# Mutating a minibinder against an HTH arsR-type domain-containing protein

Target, an HTH arsR-type domain-containing protein: MINQVDFFKCLSDQTRLNILKLVLNKQNICVCELTEQLELSQPKISRHLALLRTHGVLLDERKGQWVYYSLNPDLPVWALDILKVIENDESETRIKQQDQLFITTTCCD

Starting binder: NSEEEEEEREELKEAMINFLKFFIKQLREIVNDEDGDEKEARTYLRSLKIVLKMFAREFGEEAAEEYVEKVEAIEKKMARQ

Predicted complex (target, then binder):
Amino acid sequence: MINQVDFFKCLSDQTRLNILKLVLNKQNICVCELTEQLELSQPKISRHLALLRTHGVLLDERKGQWVYYSLNPDLPVWALDILKVIENDESETRIKQQDQLFITTTCCD
Amino acid sequence: NSEEEEEEREELKEAMINFLKFFIKQLREIVNDEDGDEKEARTYLRSLKIVLKMFAREFGEEAAEEYVEKVEAIEKKMARQ
């Protein structure tokens, strides 16, 4: 179970918030795509991803040569309620079209 | 141990205040930007309301008052746009 202190600290950084928005909108995203979309170096993105994974906000899964990040489904309801609002689901109709499938195929080579 | 619990409670209060200040700053920047995304602003506003309810429940409405007033002022500005 995630600590409340760690959760709020994880969300109190613009880079981590941007990462979370992308993960929530894409539901499963490769680290390479995150670096491309955010236009930041992979070491910087990986550092933030490590914090989010370590504190239980995100999960990682290696699929072959690729690492994908997704939301931890075991987050408590209060944390999910906050993250659900951040998803920006009302303003982004492309989320309902599976655009994320076209983006994720080659990033982690 | 009650000393450990008090330290964790103080740490939680500080973390939540930092979160509130950060989200209020982001919301203000979006609302004050002529090209700001209104739906993104509503996202920040909804998140703030959830966390403010949690904060007031845990630390009292008096402690939350400063942030509630800031959020309400921004929400009123959004309604006029």

All structures and outcomes here are computed rather than measured, so real binding may differ.

1. L12F+A15N+M16L+M54N changes the starting binder, our first incumbent, where L12 rests on target Q4, V5 and F8, A15 on target V5, M16 on target F8, and M54 on target W78. The result is a large predicted loss. The binder docks differently, with F12, L16 and N54 on target V85, and N15 hydrogen bonding to target D81. Reshaping the nonpolar face that covers target V5 and F8 probably undermines the original fit.

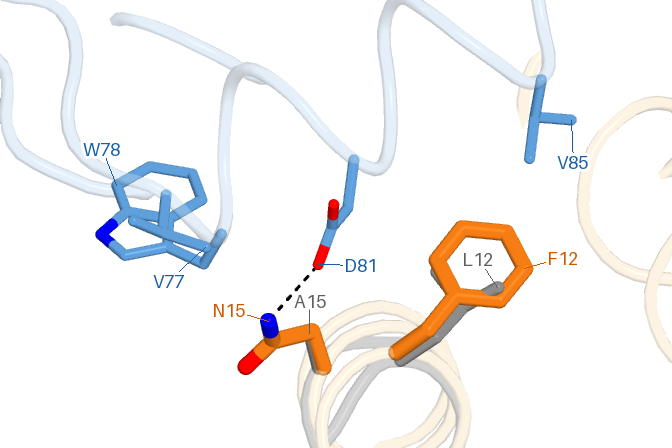
L12F+A15N near target V77, W78, D81 and V85 (blue), with the old binder overlaid on the new pose, old side chains gray and new ones orange. Here and below, any dashes link polar atoms that lie close in one sampled model; the discussion ignores those that don't recur across predictions.

2. E11D+L12P+F22L+S47A alters L12 again, along with E11, which touches target V5 and forms a salt bridge with target K9. Binder F22 covers target S12, D13 and Q14, while S47 grazes target I82, V85 and I86. Predicted affinity is much lower, and no reliable pose emerges. Proline is a natural suspect, since it breaks backbone hydrogen bonding and could distort the binder's first helix.

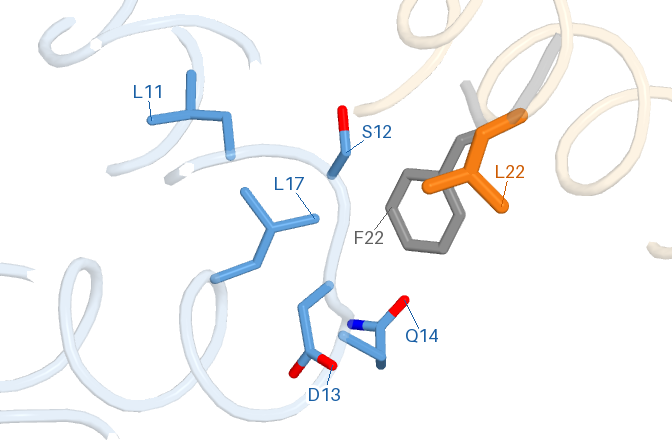
F22L beside target L11, S12, D13, Q14 and L17.

3. M16F+F22I+E40L replaces the methionine on target F8, the ring over target S12 to Q14, and the glutamate paired with target K21. It is predicted to be strongly deleterious. The binder cannot be placed with confidence, so contacts offer no explanation, although a rigid phenylalanine may fit poorly where flexible methionine sits.

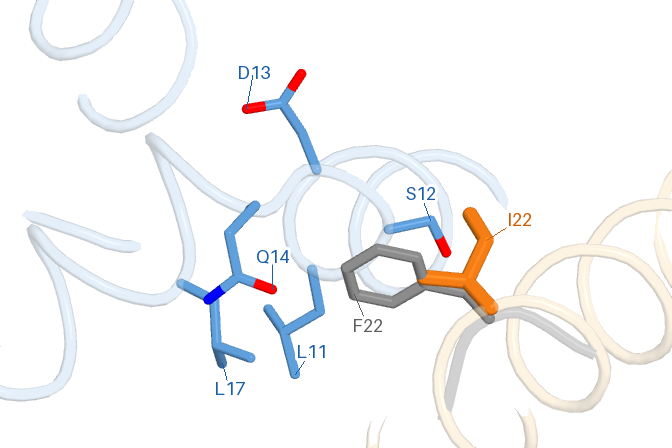
F22I, overlaid on the incumbent's pose, near target S12, D13 and Q14.

4. M16F+F22I+M54L repeats two of those mutations, leaves E40 alone and changes the methionine against target W78. Again there is a large predicted loss, with no dependable pose. E40L is therefore not needed for such a drop. Suspicion falls on the shared pair, but neither member is isolated.

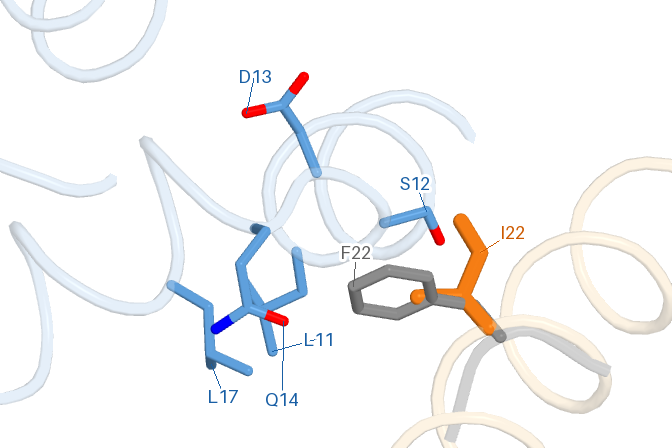
F22I in the incumbent's pose, with target L11 to Q14 and L17.

5. L12M+F19Q+I50V involves the leucine on target Q4, V5 and F8, the phenylalanine on target F8 and L11, and an isoleucine that skims target D81, I82 and V85. Predicted affinity is far lower, and the docking is uncertain. F19Q is the sharpest chemical change, and plausibly removes nonpolar cover from a hydrophobic patch.

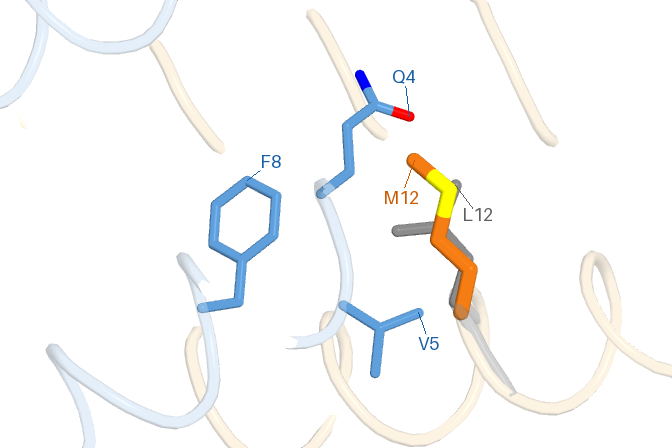
L12M, superimposed on the incumbent's pose, beside target Q4, V5 and F8.

6. L12I+A15Q+F23Y+K39F changes two residues lying on target V5, plus F23, which meets target L17 and I86, and K39, which brushes target N88 and E90. The set is predicted to be highly deleterious and yields no trustworthy complex. Glutamine may be too bulky for the alanine's space, or tyrosine's hydroxyl may lack a partner.

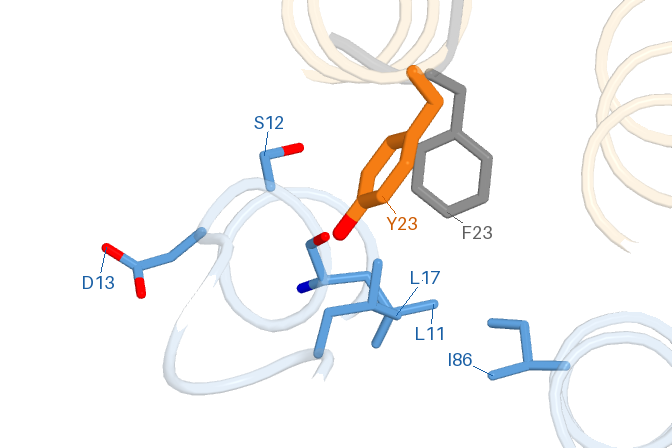
F23Y, placed in the incumbent's pose, near target L11, L17 and I86.

7. F19L+E40D+V51A shortens three side chains: F19 on target F8 and L11, E40 opposite target K21, and V51 on target F8 and I82. A large predicted loss follows, without a well-defined pose. Binder F19 and V51 reach target F8 from different helices, so trimming both could leave its ring poorly enclosed.

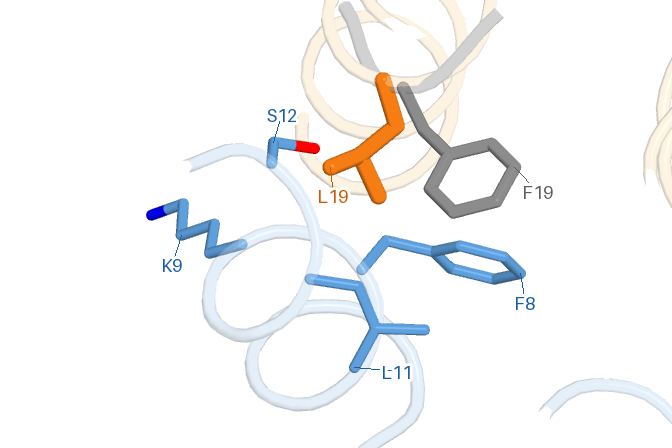
F19L, overlaid on the incumbent's pose, with target F8, K9, L11 and S12.

8. In E8D+Y44M+R46K, binder E8 has no consistent target partner, Y44 leans on target L17 and hydrogen bonds to target K21, and R46 lies along target V85. Predicted affinity is much lower. No convincing pose is available to show why, though losing tyrosine's broad ring may matter more than the two substitutions that preserve charge.

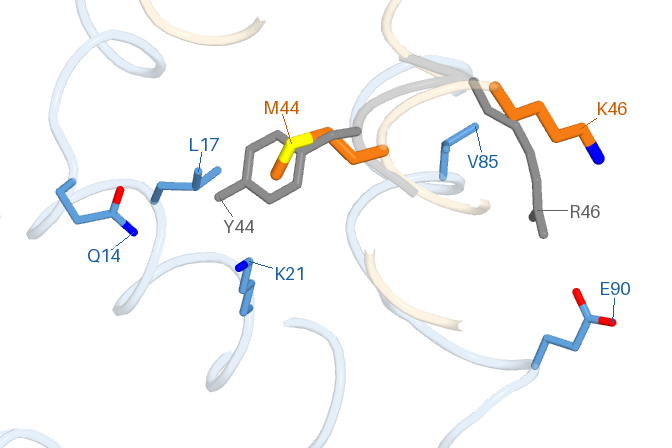
Y44M+R46K in the incumbent's pose, near target L17, K21 and V85.

9. N18D+Q26R+T43I+S47L changes light contacts from N18 to target S12, Q26 to target Q14, and S47 to target I82, V85 and I86. Binder T43 sits more firmly on target V85 and I86. This is a large predicted gain, and all four mutations enter the incumbent. L47 now packs against target I82 and V85, I43 meets target V85 and N88, and M54 picks up target I82, while D18 and R26 remain peripheral. Replacing small hydroxyl side chains with larger hydrocarbons probably suits this nonpolar target helix, although no single mutation can be credited.

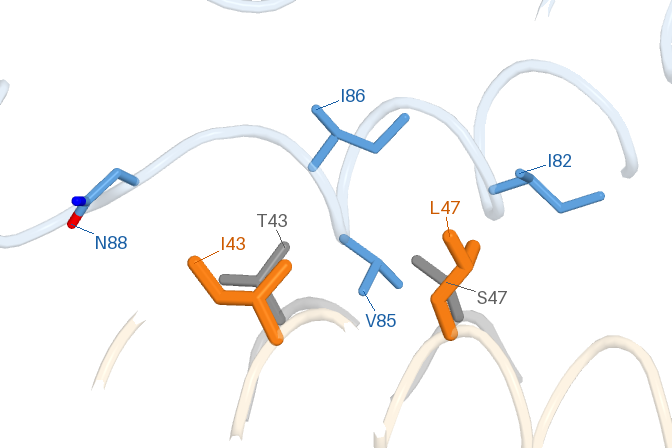
T43I+S47L beside target I82, V85, I86 and N88.

10. E11D+F22Q+I43E+Y44W acts on the new incumbent's salt bridge to target K9, its ring over target S12 to Q14, its isoleucine on target V85 and N88, and its tyrosine at target L17 and K21. It is predicted to be strongly deleterious, leaving the placement unresolved. A charge beside target V85 could be costly, and the shorter aspartate may struggle to reach target K9.

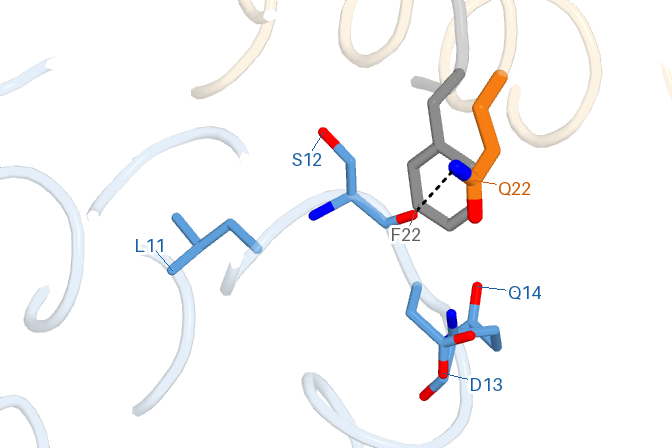
F22Q with target L11, S12, D13 and Q14.

11. L12Y+F19T+F22H+Y44F replaces two neighbors of target F8 and the phenylalanine over target S12 to Q14, and removes the hydroxyl that bonds to target K21. Predicted affinity is far lower. The binder shifts: Y12 hydrogen bonds to target D81, T19 and H22 meet target Q4, and F44 lands on target F8. The salt bridges to target K9 and K21 disappear. Added polarity at binder positions 12 and 19 probably makes the first helix a poorer match for its original patch.

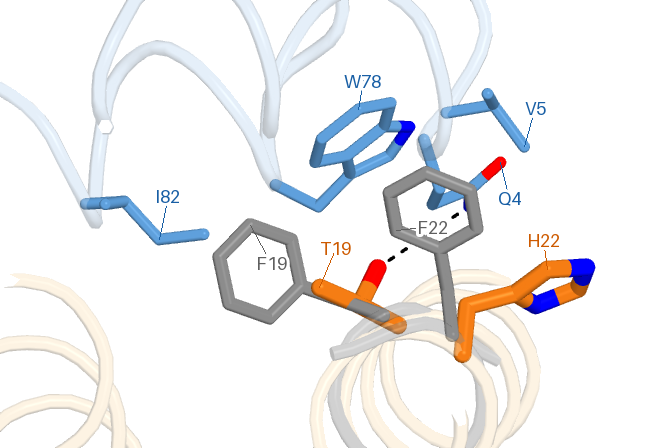
F19T+F22H near target Q4, V5, W78 and I82, with the old binder overlaid on the new pose.

12. L12W+A15S+F19H+F23L runs along the binder's first helix, where the old residues together cover target Q4, V5, F8, L11 and L17. The outcome is a large predicted loss, with no credible docking. Tryptophan may crowd the interface while serine and histidine make it more polar, but these effects cannot be separated.

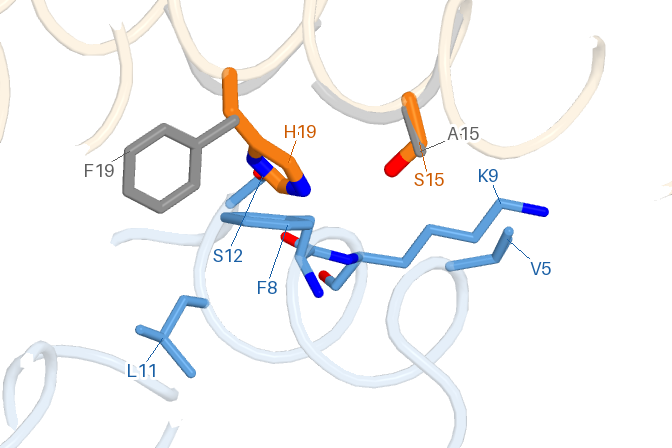
A15S+F19H, superimposed on the incumbent's pose, near target V5, F8 and L11.

13. E11F+D18S+R46I+V51N changes the glutamate at target V5 and K9, the aspartate grazing target S12, the arginine on target V85 and the valine on target F8. It is predicted to be highly deleterious, and the pose is unreliable. Phenylalanine cannot form the salt bridge, and asparagine would put a polar amide against target F8, so either could contribute.

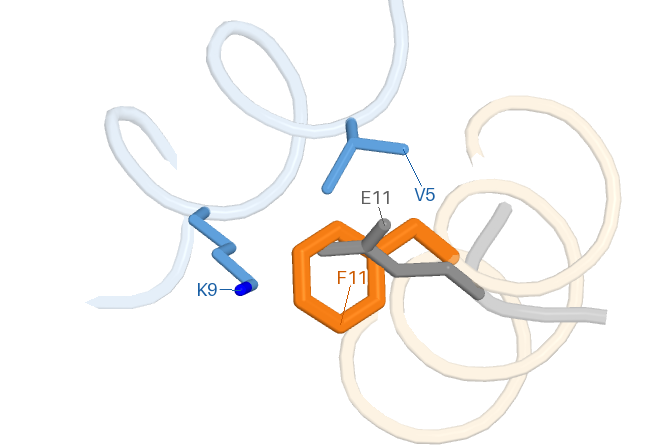
E11F in the incumbent's pose, beside target V5 and K9.

14. A15S+F19M+R46L modifies the alanine on target V5, the phenylalanine on target F8 and L11, and the arginine on target V85. Predicted affinity is much lower. In a shifted pose, S15 only brushes target K9, M19 keeps target F8 but loses target L11, and L46 meets target V85 and D89. Binder E11 also leaves target V5 and K9, and L12 leaves target F8. Modest substitutions seem able to dislodge neighboring contacts along the first helix.

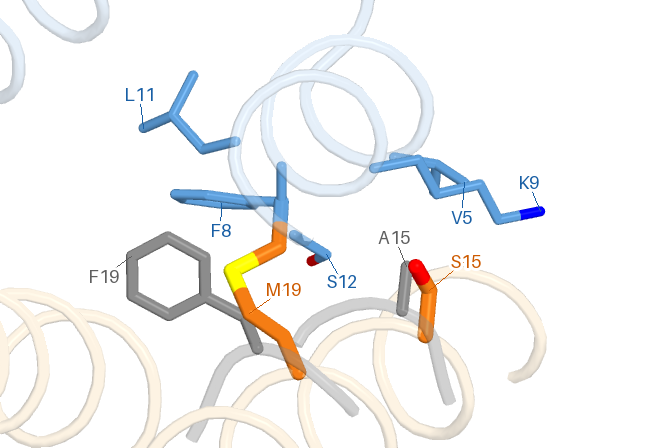
A15S+F19M with target V5, F8, K9, L11 and S12.

15. F22T+F23H+I50K replaces the ring over target S12 to Q14, the ring on target L17, and the isoleucine skimming target I82 and V85. It is predicted to be beneficial, and all three mutations join the incumbent. H23 keeps target L17 and adds a hydrogen bond to the backbone of target L11, K50 lies against target D81 and V85, and T22 only grazes target S12 and D13. Elsewhere, R26 settles on target Q14, I43 trades target V85 for I86, and R46 hydrogen bonds to the backbone of target V85. Target K21 loses its bonds to binder E40 and Y44. Histidine may help by combining a flat ring with a polar group, and lysine by offering a hydrocarbon stem and a positive tip near an aspartate, but neither is tested alone.

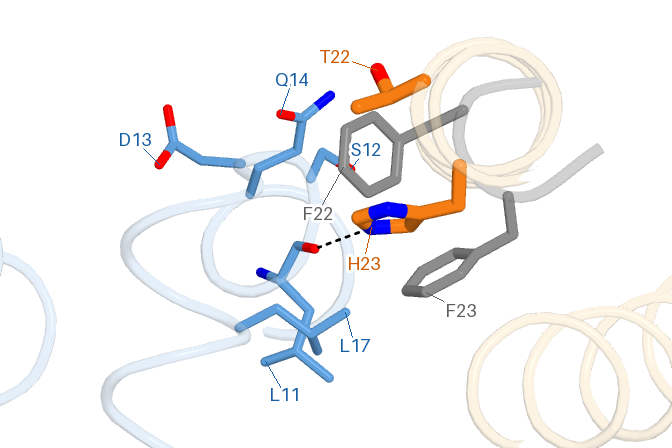
F22T+F23H beside target L11, S12, D13, Q14 and L17.

16. E11D+A15S+I43K+V51L changes the glutamate paired with target K9, the alanine on target V5, the isoleucine on target I86 and the valine on target F8. It brings a large predicted loss. The binder adopts another pose, with S15 hydrogen bonding to target D81 and D11 just reaching that residue. L51 still meets target F8, but K43 has no steady partner. Weaker anchoring near target V5 and a charge facing target I86 may together disfavor the earlier arrangement.

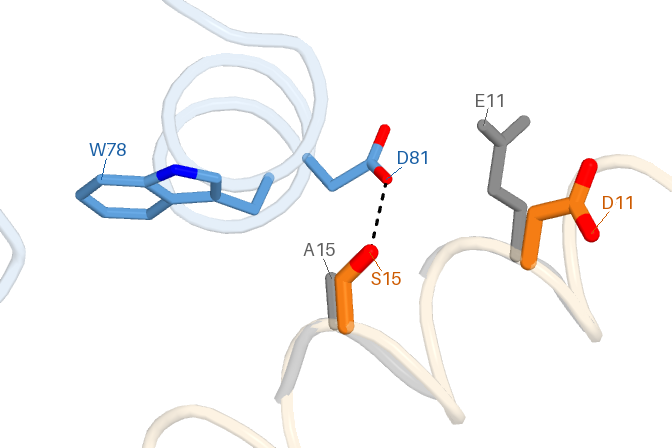
E11D+A15S near target W78 and D81, with the old binder overlaid on the new pose.

The best design comes from trial 15 and carries N18D+F22T+F23H+Q26R+T43I+S47L+I50K. Its interface is modelled with confidence, and its predicted affinity is much higher than the starting binder's.

Final binder: NSEEEEEEREELKEAMIDFLKTHIKRLREIVNDEDGDEKEARIYLRLLKKVLKMFAREFGEEAAEEYVEKVEAIEKKMARQ

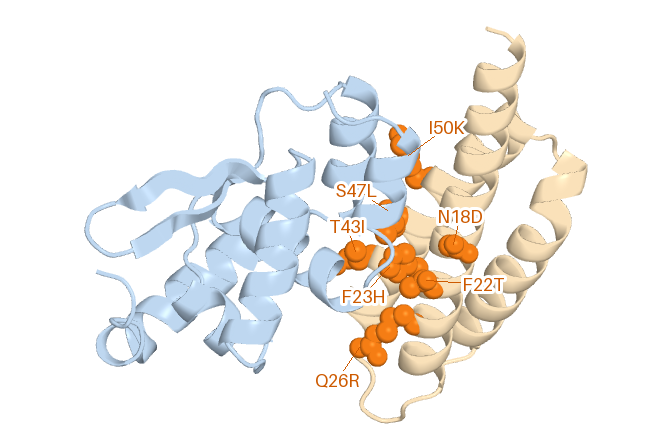
The final complex, with the target pale blue, the binder pale orange and side chains that differ from the start as orange spheres.

The predictions favor a close nonpolar fit around target V5, F8 and L11, supplied by binder L12, a small A15, M16, an aromatic F19 and V51, with E11 reaching target K9 alongside. Every trial that alters this group is a large predicted loss, though always with several mutations at once.

On the binder's second helix, they favor substantial hydrophobic side chains: I43, Y44, L47 and M54 together cover target L17, I82 and I86, with L47 ending up on target L17 and I86. Polar residues appear useful where they have partners, as H23 and R46 do in the backbones of target L11 and V85, R26 in target Q14, and K50 in target D81. The ring at binder position 22 and the bonds to target K21 are dispensable, at least in the final combination.

The changes to avoid, on these predictions, are proline within the first helix, shrinking or adding polarity to the residues around target F8, and placing a charge at binder position 43.